# Editing a nanobody against the bS18 alanine N-acetyltransferase

The surface this nanobody covers is mostly beta sheet, with loops around its rim. It belongs to the bacterial [ribosomal protein bS18]-alanine N-acetyltransferase, and it mixes exposed aromatic and aliphatic side chains with an arginine-rich stretch.

Target sequence: MNDLDIRRLTYADLPQVIAIERRAFPTPWSLAMFVLELSKASGISLAATRDERLVGYLVCSRYDTVWHVMNVAVDDRLRRQGIASALLERLFELADRPSTQYTLEVRTSNDAAIRLYEGFGFRAAGRRRAYYHDNSEDALIMWRTAPERATA

Starting nanobody: QVQLQESGGGLVQPGGSLRLSCAASGFTFSDYVMYWVRQAPEKGLEWVSTIAADGSITYYKESVKGRFTVSRDNAKNTLYLQMNSLKPEDAAQYYCATGATPFIPDSFDYRGQGTQVTVSS

Folding the sequences together gives this model.
Amino acid sequence: MNDLDIRRLTYADLPQVIAIERRAFPTPWSLAMFVLELSKASGISLAATRDERLVGYLVCSRYDTVWHVMNVAVDDRLRRQGIASALLERLFELADRPSTQYTLEVRTSNDAAIRLYEGFGFRAAGRRRAYYHDNSEDALIMWRTAPERATA
Amino acid sequence: QVQLQESGGGLVQPGGSLRLSCAASGFTFSDYVMYWVRQAPEKGLEWVSTIAADGSITYYKESVKGRFTVSRDNAKNTLYLQMNSLKPEDAAQYYCATGATPFIPDSFDYRGQGTQVTVSS
């Protein structure tokens, strides 16, 4: 039985978010950064849960008609089970409108994430110079346009 | 050294047009996404437009869509913004930028000195 549930991320989730974040990223977000993003009225932040346990999350902020996908993470023990895909699908269900666009940054070396985003219609637009502080790696900038028949 | 130099600003009447230019040097211009951003008096920086490194895709703030056109000439290392049907609310210092996230205020890595656009009634 698949019990994966996608819901809005809450402040009560943050202890589990921080635990996943610290394992998933070389330069993890601070608690303060998550608190800031959850405080924004114009954002969509999502939790993926299984048996009431947090297994992934997504943080997205809106600027005009463009959504910035700022953070997508999955518990490292549960990768390759479609959790990131489910989070993204729910985001697009909630946010897609005609003319809606999405952008994100990803390490140029992160082939798995790039392939995931390409599968959802993100296209590479170019680089951002030395974006990642730990190793001065460029970010790949990717953009997605909502399908013309989107019916949020 | 990354250098960006904007030009082409000026004073126009409402409904008028201006064409901004941004000369780039110190990096492989054709590899990088470019942005136009603007700042009105007593306001933070505001994203206006994005253009992909190869020029194949463009993105616009909703309030300028249909009036502004971003373009680039990678052979000349130059970014452009054609601004038509200008409104008083478009008056601002305009900057080209790279290496920054256009949606996080005060996070731009590189931008030029800016060029002033004034729209008089």

Every structure and binding outcome here comes from computation, not from experiment. Residues are numbered sequentially along each chain, without an antibody numbering scheme. Each step edits the template, meaning the best design so far.

At the start, binder D31 and A53 form backbone hydrogen bonds with target R127 and A125, respectively. Binder W47, T50, Y59 and F103 gather around target W143.

## Step 1: Y35→L + A52→K

With Y35→L in CDR1 and A52→K in CDR2, predicted affinity falls sharply. In the template, binder Y35 grazes target I141 and binder A52 rests against target A125. The variant cannot be placed reliably, so its contacts are unknown. A long, charged lysine may not fit where alanine sits, though the lost tyrosine could also matter.

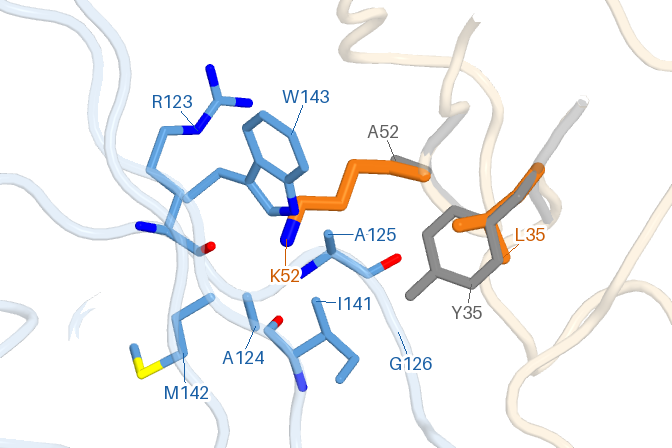
Y35→L + A52→K laid onto the template's pose, with old side chains gray, new ones orange, and target residues, including A125, I141 and W143, blue. Throughout, dashed lines are the polar contacts of just the one model drawn; a bond that most other predictions lack is treated as absent in the text.

## Step 2: I57→F + F103→L

Pairing I57→F in CDR2 with F103→L in CDR3 is predicted to be helpful. Binder I57 touches only target R123, whereas F57 lies along R123, A124 and A125, as a flat ring can do against a strand. Binder L103 keeps target Y63 but trades V66 and W143 for D64.

Elsewhere, binder Y59, P102 and I104 gain contacts with target T145, W143 and H68, respectively. This step alone cannot divide the credit, and both edits enter the template.

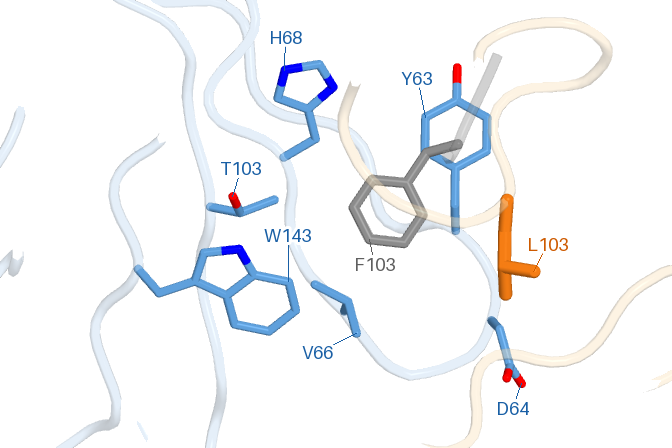
F103→L beside target Y63, D64, V66 and W143.

## Step 3: P102→V

The CDR3 edit P102→V comes out behind in the prediction. Proline sits against target W143, which valine only brushes. Binder Y35 also loses W143, and binder W47 loses target Q101, although new contacts appear, including a hydrogen bond from the binder's G99 backbone to target R128. Proline's rigid ring may help shape the loop, and it stays.

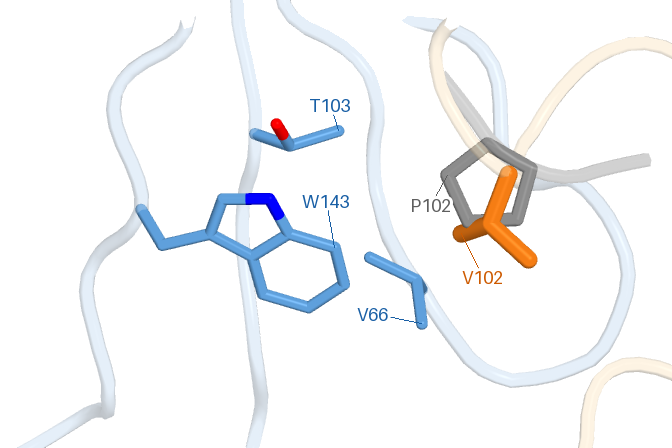
P102→V near target V66, T103 and W143.

## Step 4: G26→Y + F27→W

In CDR1, G26→Y + F27→W is predicted to be harmless, leaving the design about level. Neither position holds a steady contact with the target before or after, which probably explains why larger rings add nothing. A hydrogen bond appears between binder E62 and target S99, but the template is unchanged.

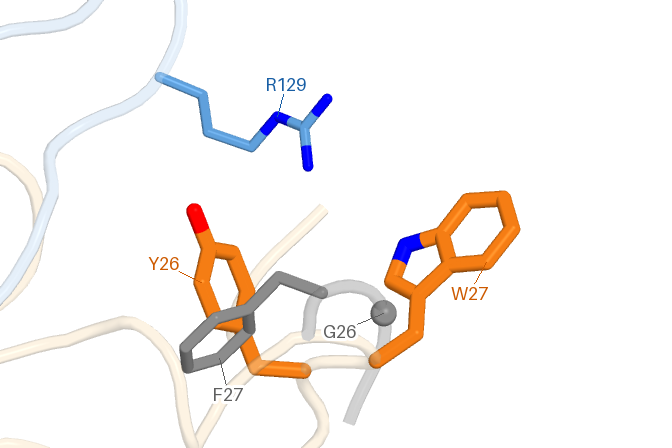
G26→Y + F27→W shown with target R129.

## Step 5: A52→W + G99→H

Combining A52→W with G99→H in CDR3 makes the nanobody much less likely to bind, by the model. The template's A52 meets target A125, while its G99 skims target R128 and I141. No dependable binding arrangement emerges for the variant. Both edits put rings in place of tiny residues, so crowding at either site is plausible, and neither is kept.

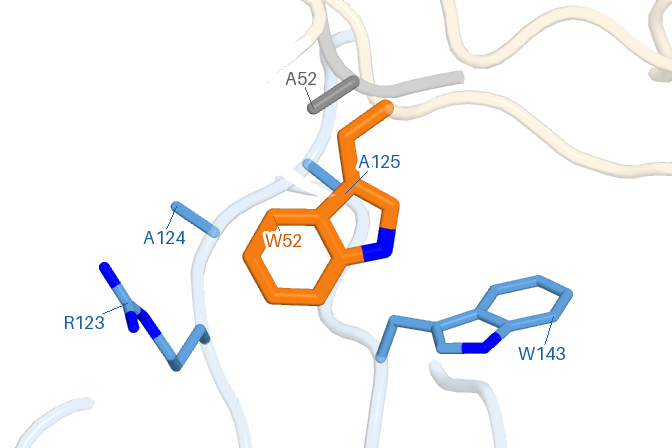
A52→W beside target R123, A124, A125 and W143.

## Step 6: A52→V + F57→L

The CDR2 pair A52→V + F57→L comes out far behind in the prediction. Valine still touches target A125, but leucine reaches only target R123, giving up A124 and A125. Binder Y59 loses target T145 too. Reduced coverage of the strand may be responsible, as may valine's extra bulk. The template keeps A52 and F57.

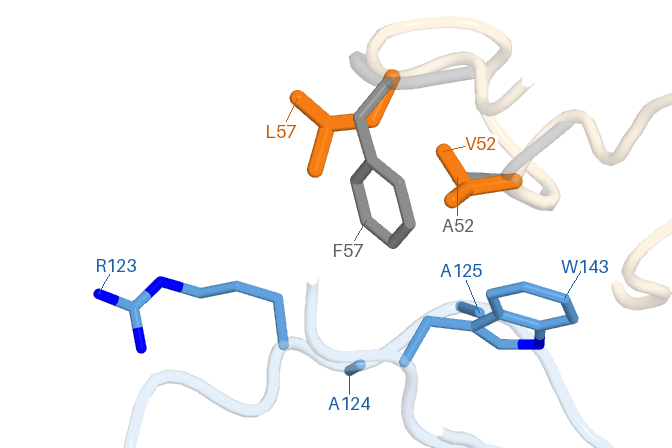
A52→V + F57→L with target R123, A124, A125 and W143.

## Step 7: T50→L + G99→A

Together, T50→L in CDR2 and G99→A are predicted to be very harmful. Binder T50 normally lies against target W143, with binder G99 just reaching target R128 and I141. The model finds no convincing placement after the edits, and both are dropped. Leucine may be too large beside the tryptophan, or CDR3 may need glycine's small size and backbone freedom.

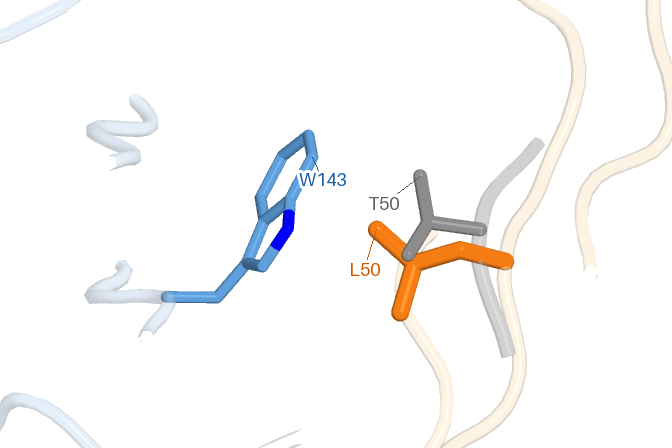
T50→L next to target W143.

## Step 8: V33→L + F57→G

Predicted affinity falls with V33→L in CDR1 plus F57→G. Leucine keeps valine's contacts with target A125 and I141 and adds G126. Glycine, lacking a side chain, retains only a faint touch on target R123.

The nanobody shifts, losing its Y35 contact with target W143 and its W47 backbone hydrogen bond to target D64. Either the missing ring or the longer leucine could drive that movement, and the template stands.

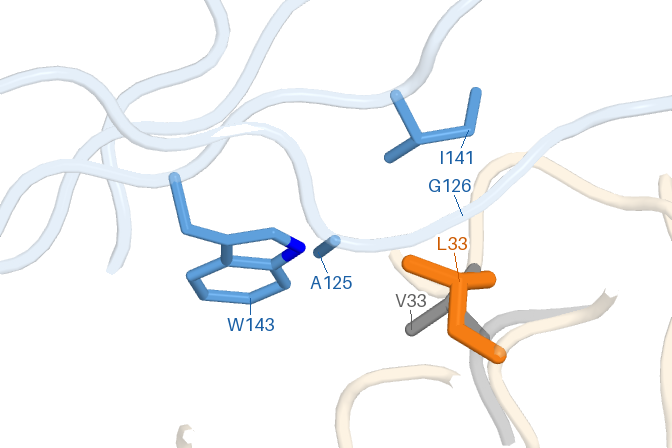
V33→L among target A125, G126, I141 and W143.

## Step 9: L103→F

On its own, the reversal L103→F is predicted to be harmful. Phenylalanine touches target Y63 and V66 where leucine touches Y63 and D64, and neighboring binder I104 loses target H68. This isolates one edit from step 2 and supports keeping leucine, perhaps because it lets the adjoining loop settle more closely.

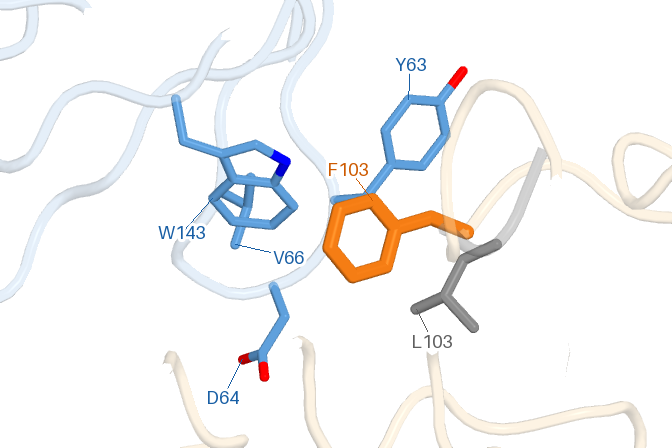
L103→F near target Y63, D64, V66 and W143.

## Step 10: T101→F + I104→Y

With T101→F + I104→Y in CDR3, predicted affinity rises. Binder T101 contacts target H68 and T103 and makes a backbone hydrogen bond to target E105. Its replacement instead spans target Y63, V66, T103 and W143, a largely hydrophobic patch that suits an aromatic ring.

Binder I104 lies against target Y63, H68 and M70, while tyrosine there only grazes Y63. Binder P102 also loses target W143. The contacts suggest that F101 supplies the gain, but neither edit is tested alone. Both are carried forward.

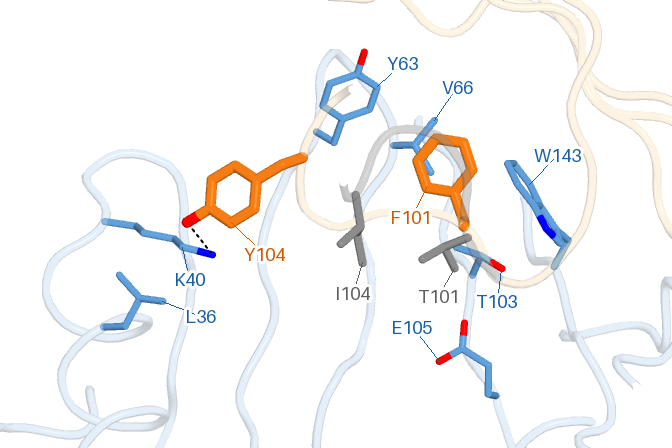
T101→F + I104→Y with target K40, Y63, V66, T103 and W143.

## Step 11: F57→I + L103→F

Restoring two starting residues, F57→I + L103→F, leaves the design far less likely to bind, by the model. Isoleucine retreats to target R123 alone, and binder Y59 again loses target T145. Binder F103 settles on target Y63 and V66, where leucine only brushed Y63.

Meanwhile binder F101 gains target H68 but loses V66 and W143, suggesting that the two CDR3 rings compete for one patch. Neither reversal is kept.

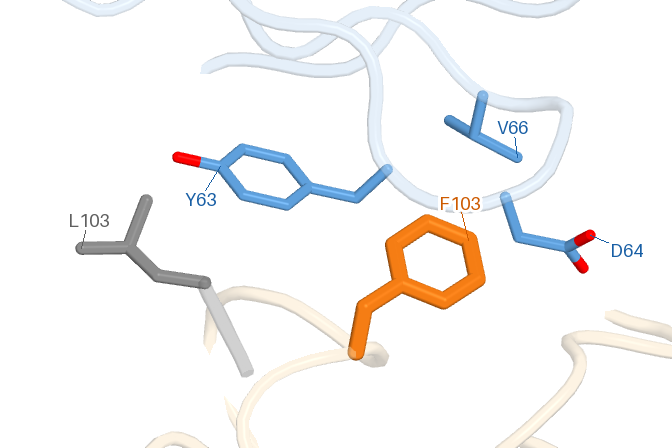
L103→F near target Y63, D64 and V66, with the old binder laid onto the new pose.

## Step 12: A100→I

The CDR3 edit A100→I comes out ahead in the prediction. Alanine hardly reaches target E105, Y131 and I141, whereas isoleucine presses against them and against R128. Binder F101 also gains a backbone hydrogen bond to target H68.

The larger side chain seems to fill spare room. Even charged neighbors can suit it, since glutamate and arginine have nonpolar stems. I100 joins the template.

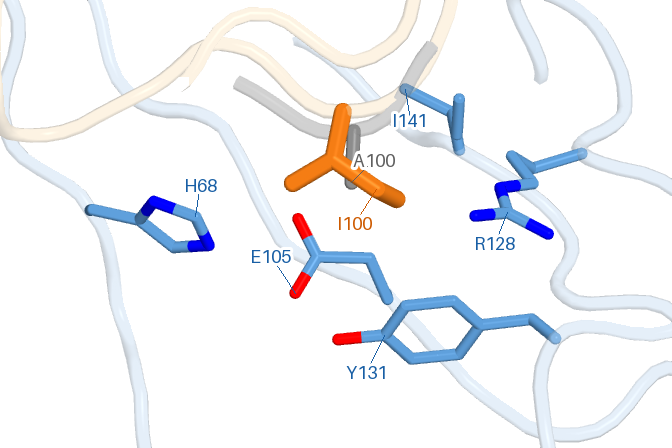
A100→I among target H68, E105, R128, Y131 and I141.

## Step 13: V33→I

Adding a single carbon through V33→I makes predicted affinity fall. Isoleucine retains target A125 and I141 and reaches W143. However, binder L103 loses target H68 and M70, and binder E62 loses target S99. Extra bulk here may disturb the fit elsewhere, so valine remains.

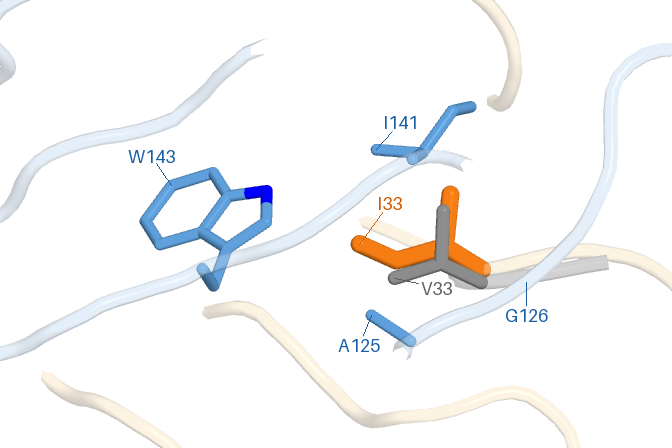
V33→I beside target A125, G126, I141 and W143.

## Step 14: V33→W

At the same position, V33→W is predicted to be severely harmful. Valine fits against target A125 and I141, but the tryptophan variant has no trustworthy placement to inspect and is discarded. Alongside the leucine and isoleucine results, this suggests that valine already fills the available space.

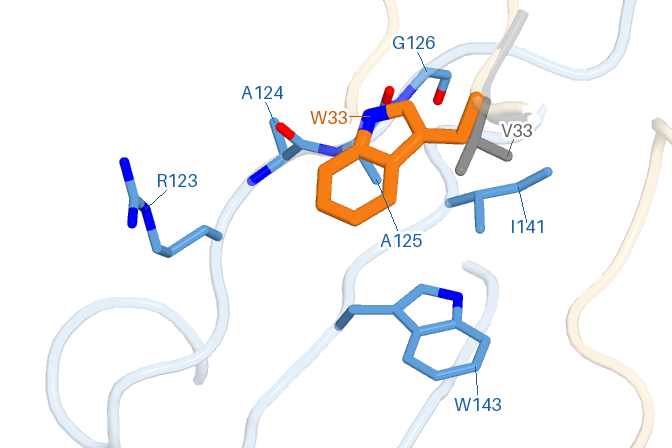
V33→W laid onto the template's pose, near target A125, G126, I141 and W143.

## Step 15: V33→I + L103→W

The combination V33→I + L103→W comes out behind in the prediction and is not adopted. Isoleucine again adds target W143. Binder L103, by now nestled against target S61, H68 and M70, gives way to a tryptophan that contacts Y63 and V66 instead. This resembles phenylalanine's behavior there, but V33→I is unfavorable alone, so tryptophan's share is uncertain.

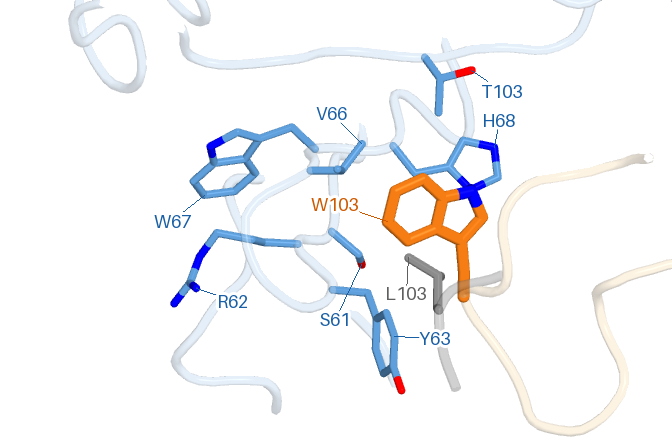
L103→W with target S61, Y63, V66 and H68.

## The resulting design

The best design is the template from step 12, carrying I57→F + A100→I + T101→F + F103→L + I104→Y. It comes out far ahead of the start in the prediction, and its interface is modelled with confidence.

Final sequence: QVQLQESGGGLVQPGGSLRLSCAASGFTFSDYVMYWVRQAPEKGLEWVSTIAADGSFTYYKESVKGRFTVSRDNAKNTLYLQMNSLKPEDAAQYYCATGIFPLYPDSFDYRGQGTQVTVSS

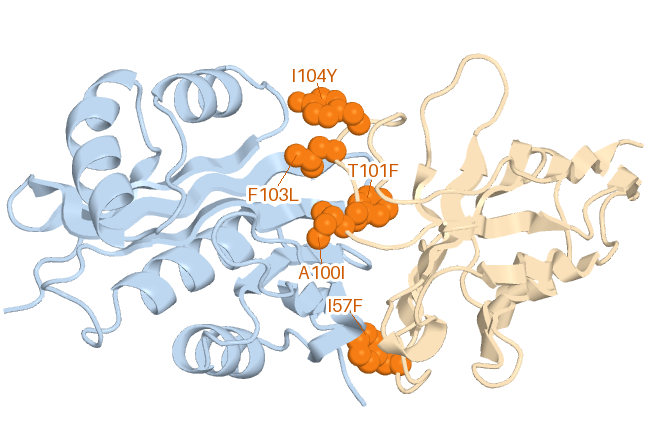
The whole final complex, with the target pale blue, the binder pale orange, and side chains that differ from the start as orange spheres.

## What this target wants from a binder

The predictions favor hydrophobic side chains sized to their sites. In CDR3, that means isoleucine at 100 against target E105, R128, Y131 and I141, and leucine at 103 against target S61, H68 and M70. Single edits support both choices. The favored designs also have an aromatic ring at binder 57 along target R123 to A125, and another at binder 101 over target Y63, V66 and W143, though that evidence comes from paired edits.

Around these, binder Y35, W47, T50 and Y59 enclose target W143, while binder D31 and A53 hold backbone hydrogen bonds to the target strand. Binder D31, K61 and D109 form modelled salt bridges with target R129, D64 and R128, respectively.

The predictions also favor keeping binder P102 and avoiding anything larger than valine at 33 or aromatic at 103. Binder T50, A52 and G99 look best left small, although each was changed only alongside another edit. Larger rings at binder 26 and 27, which make no steady contact, bring no predicted benefit.